An antibody Fv against a DUF86 domain-containing protein

The starting design was an antibody Fv modelled on a largely helical face of a DUF86 domain-containing protein from Bacteroidota.

Target: MKPDITDFLEDILKYSEMARQVKETTSLDVLNSFSLESLALSKSLEVIGEAVKQIPETTRNNYPEIPWSQIARLRDKLIHHYWNTEMIRLIDIVENYLPDLERVVKQILEDLNAE

Starting design: VH: EVQLVESGGGLIQPGGSLRLSCAASGLSLNNRLMSWVRQAPGKGLEWVSVISNLGLTAYADSVKGRFTISRDNSKNTLYLQMNSLRAEDTAVYYCARESLSEYSWGQGTLVTVSS VL: DIQMTQSPSSLSASVGDRVTITCQASQDISYFVNWYQQKPGKAPKLLIYDADLLHTGVPSRFSGSGSGTDFTFTISSLQPEDIATYYCQQNFTFPYTFGQGTRLEIK

The predicted pose of the binder on its target:
């Protein structure tokens, strides 16, 4: 069956929490090396990028402050890369873009539940 | 308006050192990737280095071990410490500030390495 | 390192002409190519990012296309102010490398 938008929104929150925990509990040296933590971070952001691709454009247009297309394209970059050369970008996204994305996704979920 | 202003260029002999600065006005450098890109006279563009707000760095092979990128968020300033300068380092050096949706460049500062 | 081979190295065209510049990557880089315009004595200006996305404020006569290894930059109707050198750049992986540039002149 085709997953509904709620499943994708919940995936964004779930993997954002994992990415934040890995970034907060792991030294930059370990994240910038081949490690279970760097792989978990990379996979989390890949899943987030894929889930963002599934959010309808009409929904995304209500929140133009989020760089939706660039986050969605992150998955395409990650599936072509080994972890090491992109970790600077991945950590940047976790720190500087995920908090606003999480806030917006929570708002979208609340709006859907109220209908 | 966001402006990036480079300074610290000049004429230096081979083996010498210079420190370039890039001051931002109109907004904070916090939470942004910052880069140096150079262009030798009459030549194309060459990426030099990048730094994240957490201090993760990457360097082009041609400068690795000789150049150090750093930032001072309290002064809203990006730096490039250039040691063991060579004639091939002669270039205009641009700083650049990037986000997922915006890219800004300064106007450059000229470094000339000549005896 | 990923090499970006840009063609042609220089180009003359008349106002109103369609102009095409190509860039070839030494490996598959998906769509992670930027295009820059640089006028003499000025910093580069981003026109197109991620192969086909127009940067804010860039006129619609500029466009890009391609994926994988082959990329195209197009000016649909050349204007006098478009005289510049144009560069492709891969932003797929560090070090982010540039093509050698295409100098565009008006006949």
């Amino acid at each position: 069956m085709k997953p509904d938008i709620t499943d994708f929104l919940e995936d964004i929150l779930k993997y954002s929490e994992m990415a934040r925990q890995v970034k907060e509990t792991t030294s930059l040296d370990v994240l910038n090396s081949f490690s279970l933590e760097s792989l978990a971070l990379s996979k989390s952001l890949e899943v987030i990028g894929e889930a963002v691709k599934q959010i309808p454009e009409t929904t995304r247009n209500n929140y133009p402050e989020i760089p939706w297309s660039q986050i969605a394209r992150l998955r395409d970059k990650l599936i072509h890369h080994y972890w090491n050369t992109e970790m600077i970008r991945l950590i940047d996204i976790v720190e500087n873009y995920l908090p606003d994305l999480e806030r917006v996704v929570k708002q979208i979920l609340e709006d859907l539940n109220a209908e | 308006e966001v402006q990036l202003v480079e300074s610290g260029g000049g004429l230096i002999q081979p083996g010498g050192s210079l420190r370039l600065s890039c001051a931002a006005s109109g907004l904070s450098l916090n939470n942004r990737l910052m880069s140096w890109v150079r262009q030798a006279p009459g030549k194309g563009l060459e990426w030099v280095s990048v730094i994240s707000n957490l201090g993760l760095t990457a360097y082009a092979d041609s400068v690795k071990g000789r150049f150090t990128i750093s930032r001072d968020n309290s002064k809203n300033t990006l730096y490039l410490q250039m040691n063991s300068l060579r004639a091939e380092d002669t270039a205009v050096y641009y700083c650049a500030r990037e986000s997922l949706s915006e890219y800004s460049w300064g106007q450059g500062t000229l470094v000339t390495v000549s005896s | 390192d990923i090499q970006m081979t840009q063609s042609p190295s220089s180009l003359s065209a008349s106002v109103g002409d369609r102009v095409t510049i190509t860039c070839q990557a030494s490996q598959d880089i998906s769509y992670f190519v930027n295009w820059y315009q640089q006028k003499p004595g000025k910093a580069p200006k981003l026109l197109i990012y991620d192969a086909d996305l127009l940067h804010t404020g860039v006129p619609s006569r500029f466009s890009g296309s391609g994926s994988g290894t082959d990329f195209t930059f197009t000016i649909s109707s050349l204007q006098p102010e478009d005289i510049a050198t144009y560069y492709c750049q891969q932003n797929f992986t560090f070090p982010y490398t540039f093509g050698q540039g295409t100098r565009l002149e008006i006949k």

Binder residues are prefixed H: (heavy chain) or L: (light chain), target residues are unprefixed, and numbering is sequential along each chain. The heavy chain lay over L28 and the helix bearing I88, D92 and E95, with CDR-H3 reaching Q70 and Y97. The light chain covered R73, D76, K77 and the loop beyond. All structures and effects described here came from computation, with no experimental measurement. Each variant was compared with the template, the best design up to that point.

The first mutation, H:L100->R, replaced a CDR-H3 leucine that rested on P67, Q70 and Y97 and hydrogen-bonded to the latter two through its backbone. The variant was far less likely to bind, by the model, and no reliable pose emerged. A long, charged side chain probably suited this partly hydrophobic site poorly.

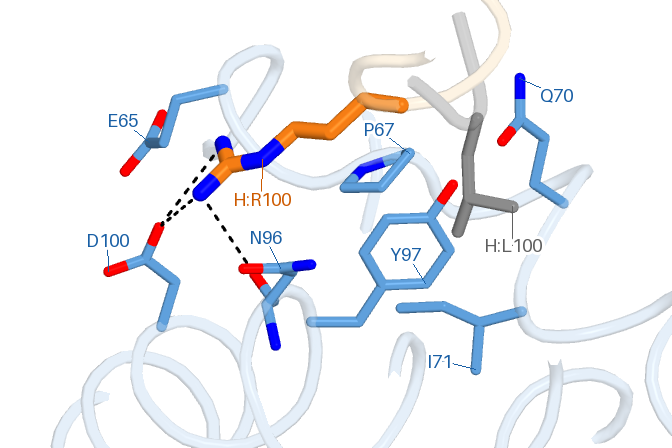
H:L100->R near P67, Q70 and Y97, with the old side chain gray, the new one orange and target residues blue. The close-ups each come from a single predicted structure, whose polar contacts are dashed; the text follows the consensus of the predictions, so the two can differ.

The next variant combined H:L54->N, H:L56->A and L:Y31->E. H:L54 had touched L28 and E95, H:L56 had covered L28, N32, I88 and I91, and L:Y31 had lain against R73 and D76, hydrogen-bonding to D76. It was predicted to bind more weakly. The asparagine hydrogen-bonded to E95, but the alanine only grazed its neighbours, and the glutamate paired with R73 while sitting near the negative D76. Lost packing and charge repulsion may both have contributed.

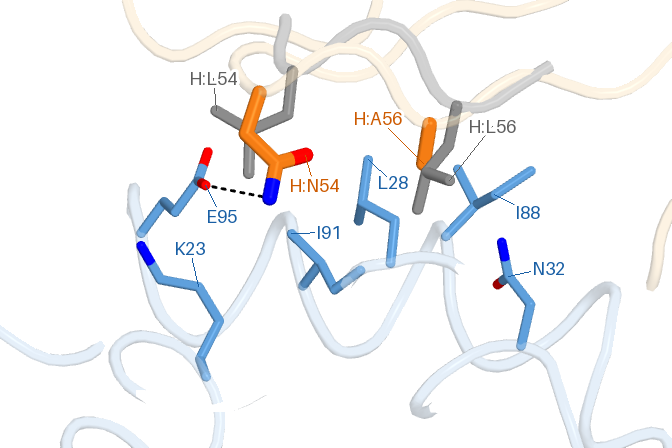
H:L54->N and H:L56->A near L28, N32, I88, I91 and E95.

L:L53->F changed a CDR-L2 leucine that leaned on R73. The modelled interface improved, and this became the template. The ring reached S69 as well as R73, probably offering a broader surface to that helix.

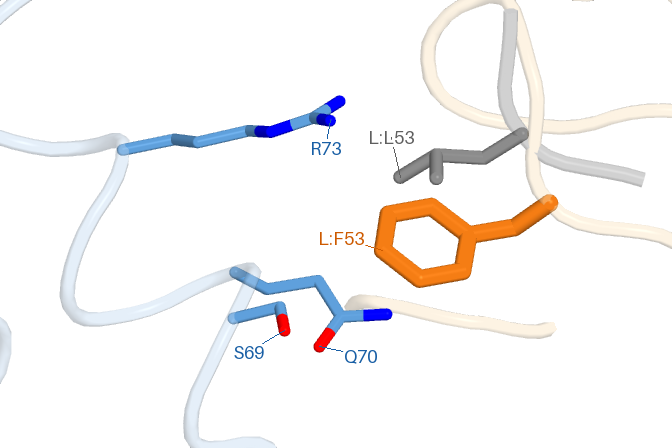
L:L53->F beside S69, Q70 and R73.

In CDR-L1, L:F32->N replaced a ring that lay against R73 and K77. This was predicted to destabilize the complex severely. The asparagine hydrogen-bonded to K77 and the D76 backbone, which apparently did not make up for the ring's packing, and the bond from L:Y49 to Q70 also disappeared.

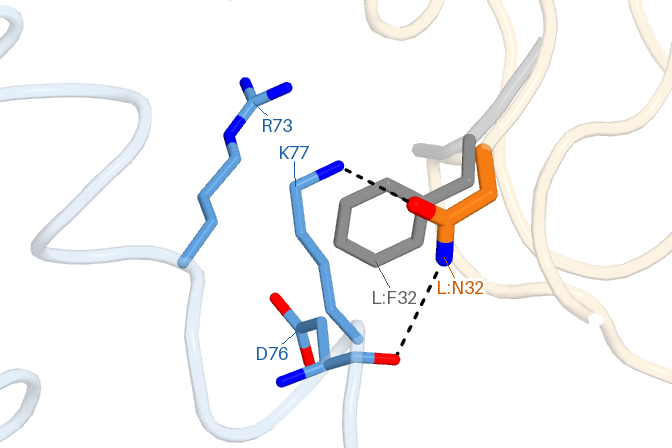
L:F32->N beside R73, D76 and K77.

L:F32->N was then combined with H:N53->G and H:S101->D. In the template, L:F32 still touched R73 and K77, H:N53 hydrogen-bonded to N96, and H:S101 only brushed Q70. This variant was predicted to bind much more tightly, and all three mutations were carried forward. H:D101 settled against P67 and Y97, hydrogen-bonding to Y97 through side chain and backbone. H:G53 hardly met E95, and L:N32 bonded to the D76 backbone. Nearby, the H:L33 backbone gained a bond to D92, while H:E98 lost its salt bridge to R89. Since L:F32->N alone had been expected to hurt, the gain presumably depended on one or both heavy-chain mutations.

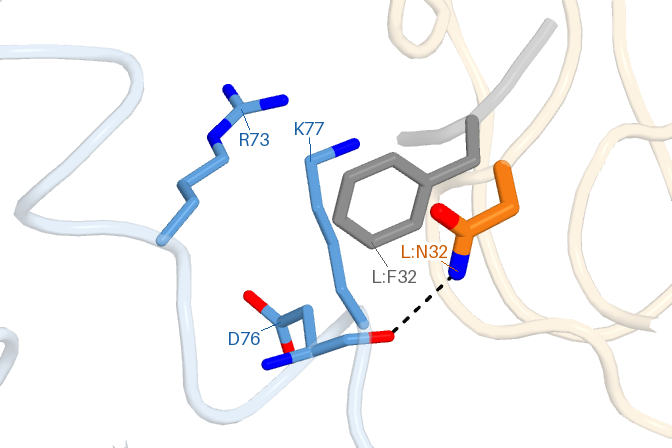
L:F32->N, one of this variant's mutations, with R73, D76 and K77.

H:S52->N lengthened a CDR-H2 residue in contact with I88. It was predicted to stabilize the complex and was kept. The asparagine retained that contact and added a hydrogen bond to the I88 backbone, which serine was probably too short to reach.

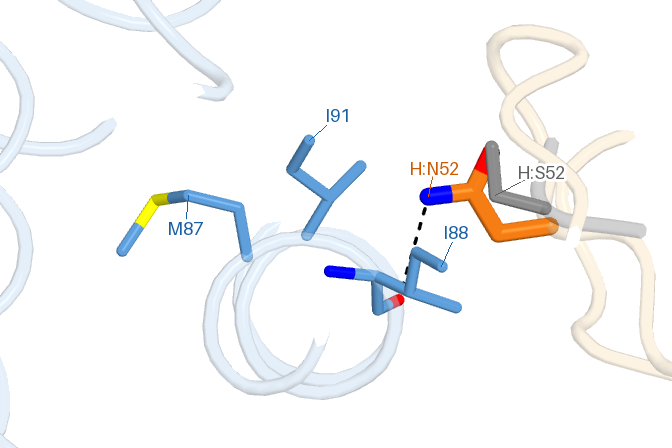
H:S52->N beside M87, I88 and I91.

L:D52->E extended an aspartate that formed a salt bridge with R73. Predicted binding was essentially unchanged, so the template stayed. Glutamate kept the bridge and also lay against the arginine, suggesting that either length served.

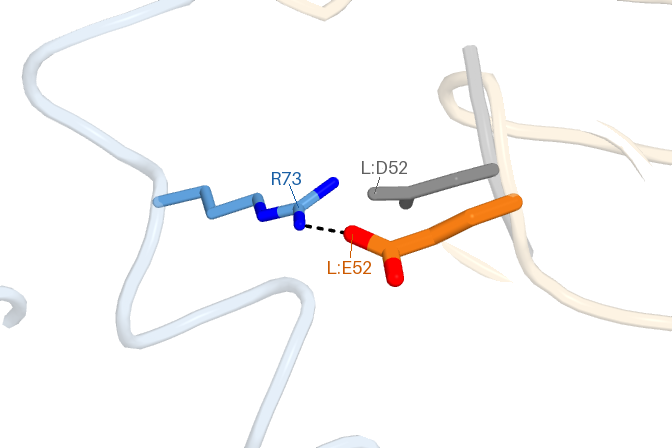
L:D52->E beside R73.

H:V50->T, L:N32->A and L:Y49->G came together. The valine had touched I88, the asparagine now hydrogen-bonded to K77 as well as the D76 backbone, and the framework tyrosine had both contacted and hydrogen-bonded to Q70. The modelled interface deteriorated. Threonine scarcely reached I88, and neither alanine nor glycine held a lasting contact. Any of these losses could have been responsible.

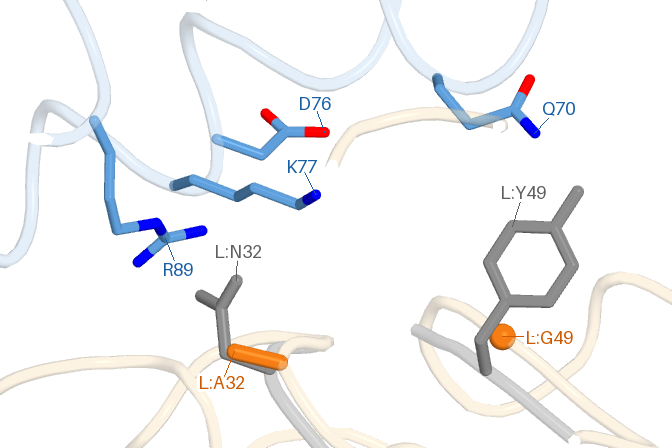
L:N32->A and L:Y49->G with Q70, D76, K77 and R89.

L:Y31->M replaced the tyrosine lying over R73 and D76. The model found no appreciable difference. Methionine touched only R73, so the contact with D76 seemed dispensable.

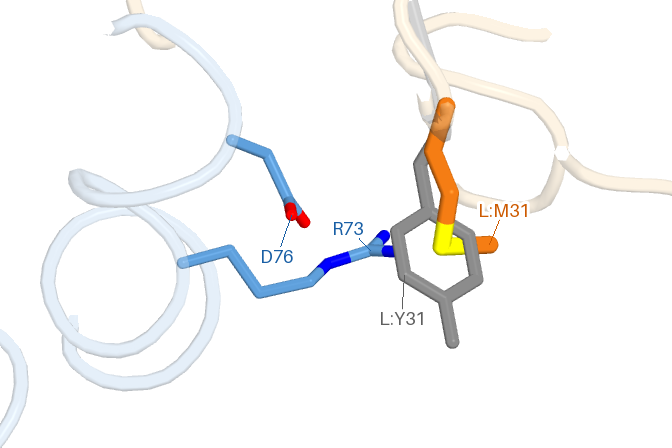
L:Y31->M beside R73 and D76.

H:V50->S changed the valine against I88 on its own. The variant was predicted to bind far more weakly. Serine made no sustained contact, H:L33 also came off I88, and the salt bridge between H:R97 and D92 was lost. The valine probably supported the surrounding hydrophobic packing, which would also fit the poor contact made by threonine earlier.

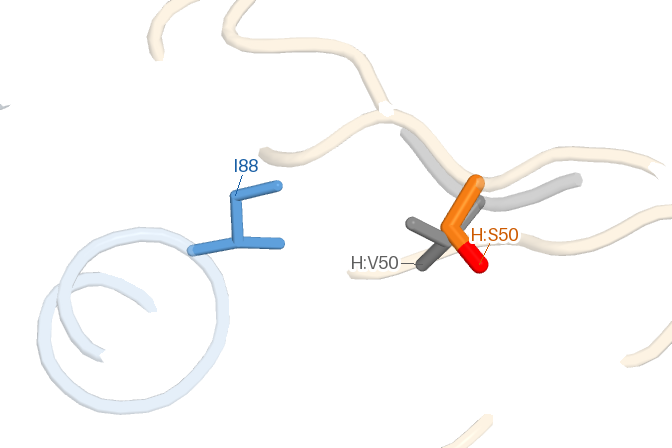
H:V50->S beside I88.

H:G53->A added a methyl group where glycine only skimmed E95. This was expected neither to help nor to hurt. Alanine lightly touched I91 and E95, so there appeared to be room for it but little to gain.

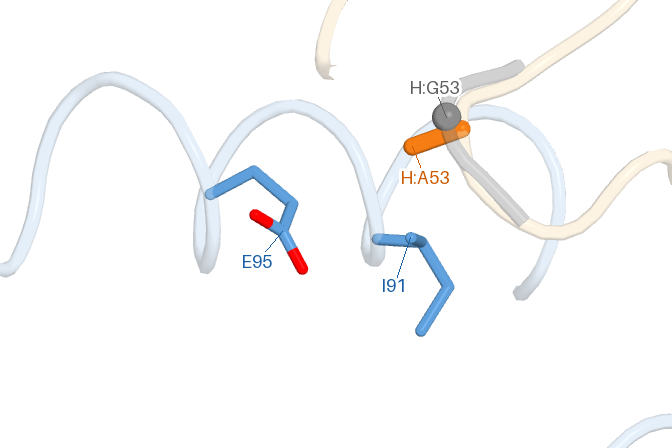
H:G53->A near I91 and E95.

L:F53->H, L:F92->D and L:F94->L replaced three phenylalanines. L:F53 had covered S69, Q70 and R73, L:F92 had touched I79 and bonded to R89 through its backbone, and L:F94 had rested on T85, I88 and R89. The combination was predicted to destabilize the complex. Histidine kept only S69, to which it hydrogen-bonded, aspartate shifted to H81, and leucine only grazed T85 and I88. Reduced aromatic packing was a likely cause, though no single position could be blamed.

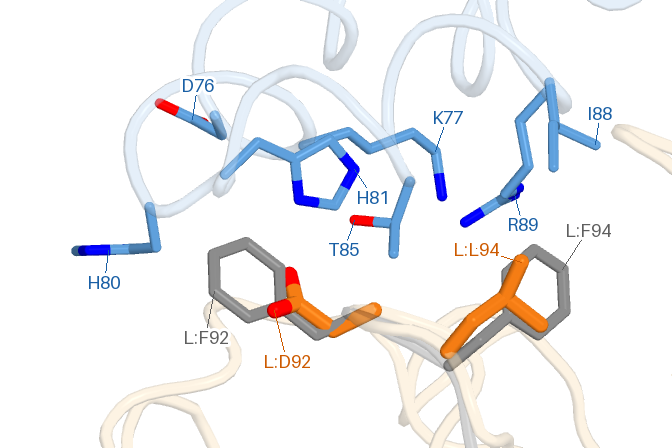
L:F92->D and L:F94->L with H80, H81, T85, I88 and R89.

Another variant joined H:S99->E, H:L100->P and L:Y31->W. H:S99 had hydrogen-bonded to D92 and touched Y97. H:L100 by now sat among L74, K77, I93 and Y97, its backbone bonded to Y97, and L:Y31 lay on R73 and D76. By the model, this variant was much less likely to bind, and it could not be placed with confidence. Glutamate might have been repelled by D92, and proline lacks a backbone NH and could have distorted CDR-H3. The part played by tryptophan was unknown.

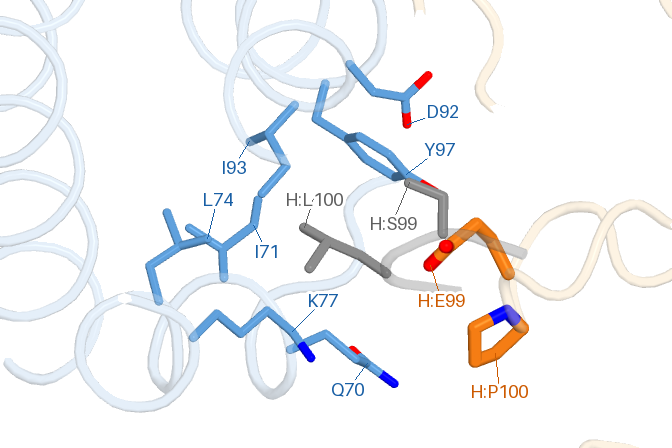
H:L100->P and H:S99->E, laid onto the template's pose, near L74, K77, D92, I93 and Y97.

H:N52->D altered the asparagine that touched I88 and bonded to its backbone. The modelled interface deteriorated sharply. Aspartate still touched I88, but the hydrogen bond was gone. Although nearly the same shape, it ordinarily cannot donate to a backbone carbonyl, and it probably left an unpaired charge beside a hydrophobic patch.

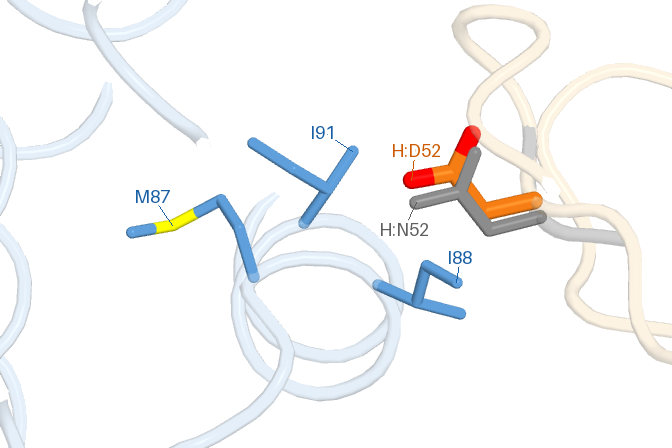
H:N52->D beside M87, I88 and I91.

L:Y31->L put a branched aliphatic side chain in place of the ring over R73 and D76. Predicted binding held about level. Like methionine, leucine touched only R73, and the accompanying loss of contact between L:S30 and D76 carried no evident cost.

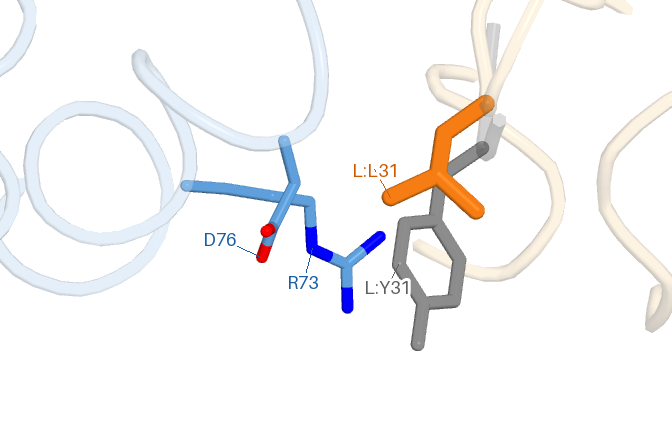
L:Y31->L beside R73 and D76.

H:L54->A shortened a leucine that now rested on L28 and I91. The complex was predicted to be about as stable as before. Alanine still reached both residues, suggesting that the rest of the leucine added little.

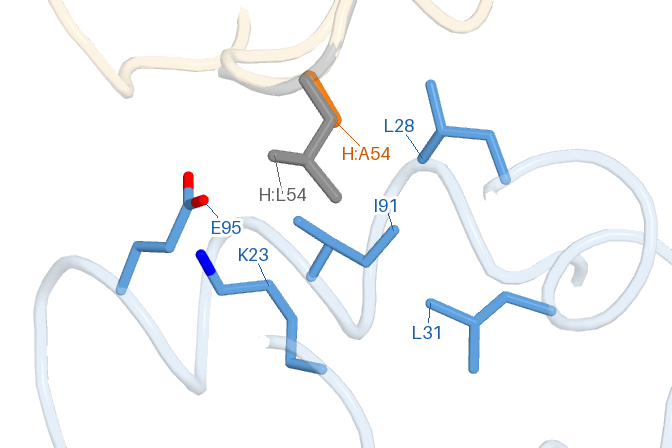
H:L54->A near L28, L31, I91 and E95.

L:Y31->F removed the hydroxyl from the tyrosine against R73 and D76. Predicted binding again stayed much the same. Phenylalanine preserved both contacts, so the hydroxyl appeared unnecessary.

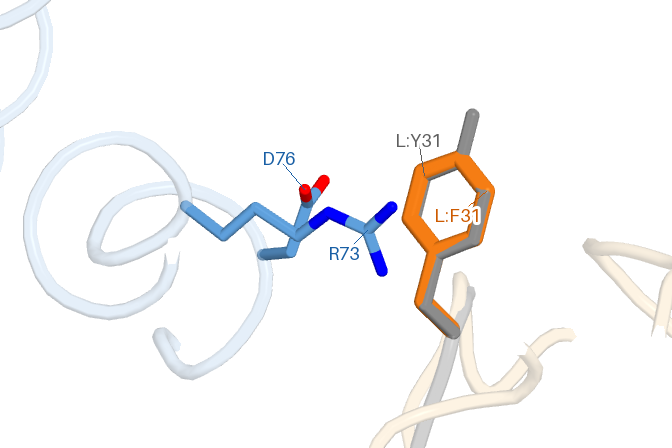
L:Y31->F beside R73 and D76.

The best design was therefore the template established by H:S52->N, which also carried H:N53->G, H:S101->D, L:F32->N and L:L53->F. Its interface was modelled with confidence, and it was predicted to bind much more tightly than the start.

Final design: VH: EVQLVESGGGLIQPGGSLRLSCAASGLSLNNRLMSWVRQAPGKGLEWVSVINGLGLTAYADSVKGRFTISRDNSKNTLYLQMNSLRAEDTAVYYCARESLDEYSWGQGTLVTVSS VL: DIQMTQSPSSLSASVGDRVTITCQASQDISYNVNWYQQKPGKAPKLLIYDADFLHTGVPSRFSGSGSGTDFTFTISSLQPEDIATYYCQQNFTFPYTFGQGTRLEIK

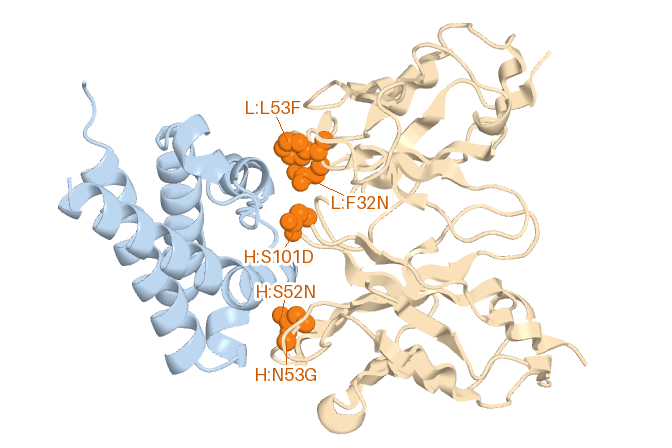
The final complex, with the target pale blue, the binder pale orange and side chains that differ from the start as orange spheres.

Overall, the predictions favored hydrophobic packing around I88, with valine at H:50 flanked by H:L33 and H:L56, and a neutral hydrogen-bond donor, asparagine, at H:52. They favored leucine at H:100, toward L74, I93 and Y97, and phenylalanine at L:53 over S69 and R73. The best design also had H:D101 bonded to Y97, H:R97 and H:S99 facing D92, L:Y49 on Q70, and aromatic rings at L:92 and L:94, though none of these was tested alone.

The model tolerated either acid at L:52, glycine or alanine at H:53, leucine or alanine at H:54, and tyrosine, phenylalanine, leucine or methionine at L:31. It argued against serine at H:50, aspartate at H:52, arginine at H:100, and asparagine at L:32 without the accompanying heavy-chain mutations. Less certainly, because they came in groups, it disfavored proline at H:100, acids close to D76 or D92, and trimming several contacting side chains at once.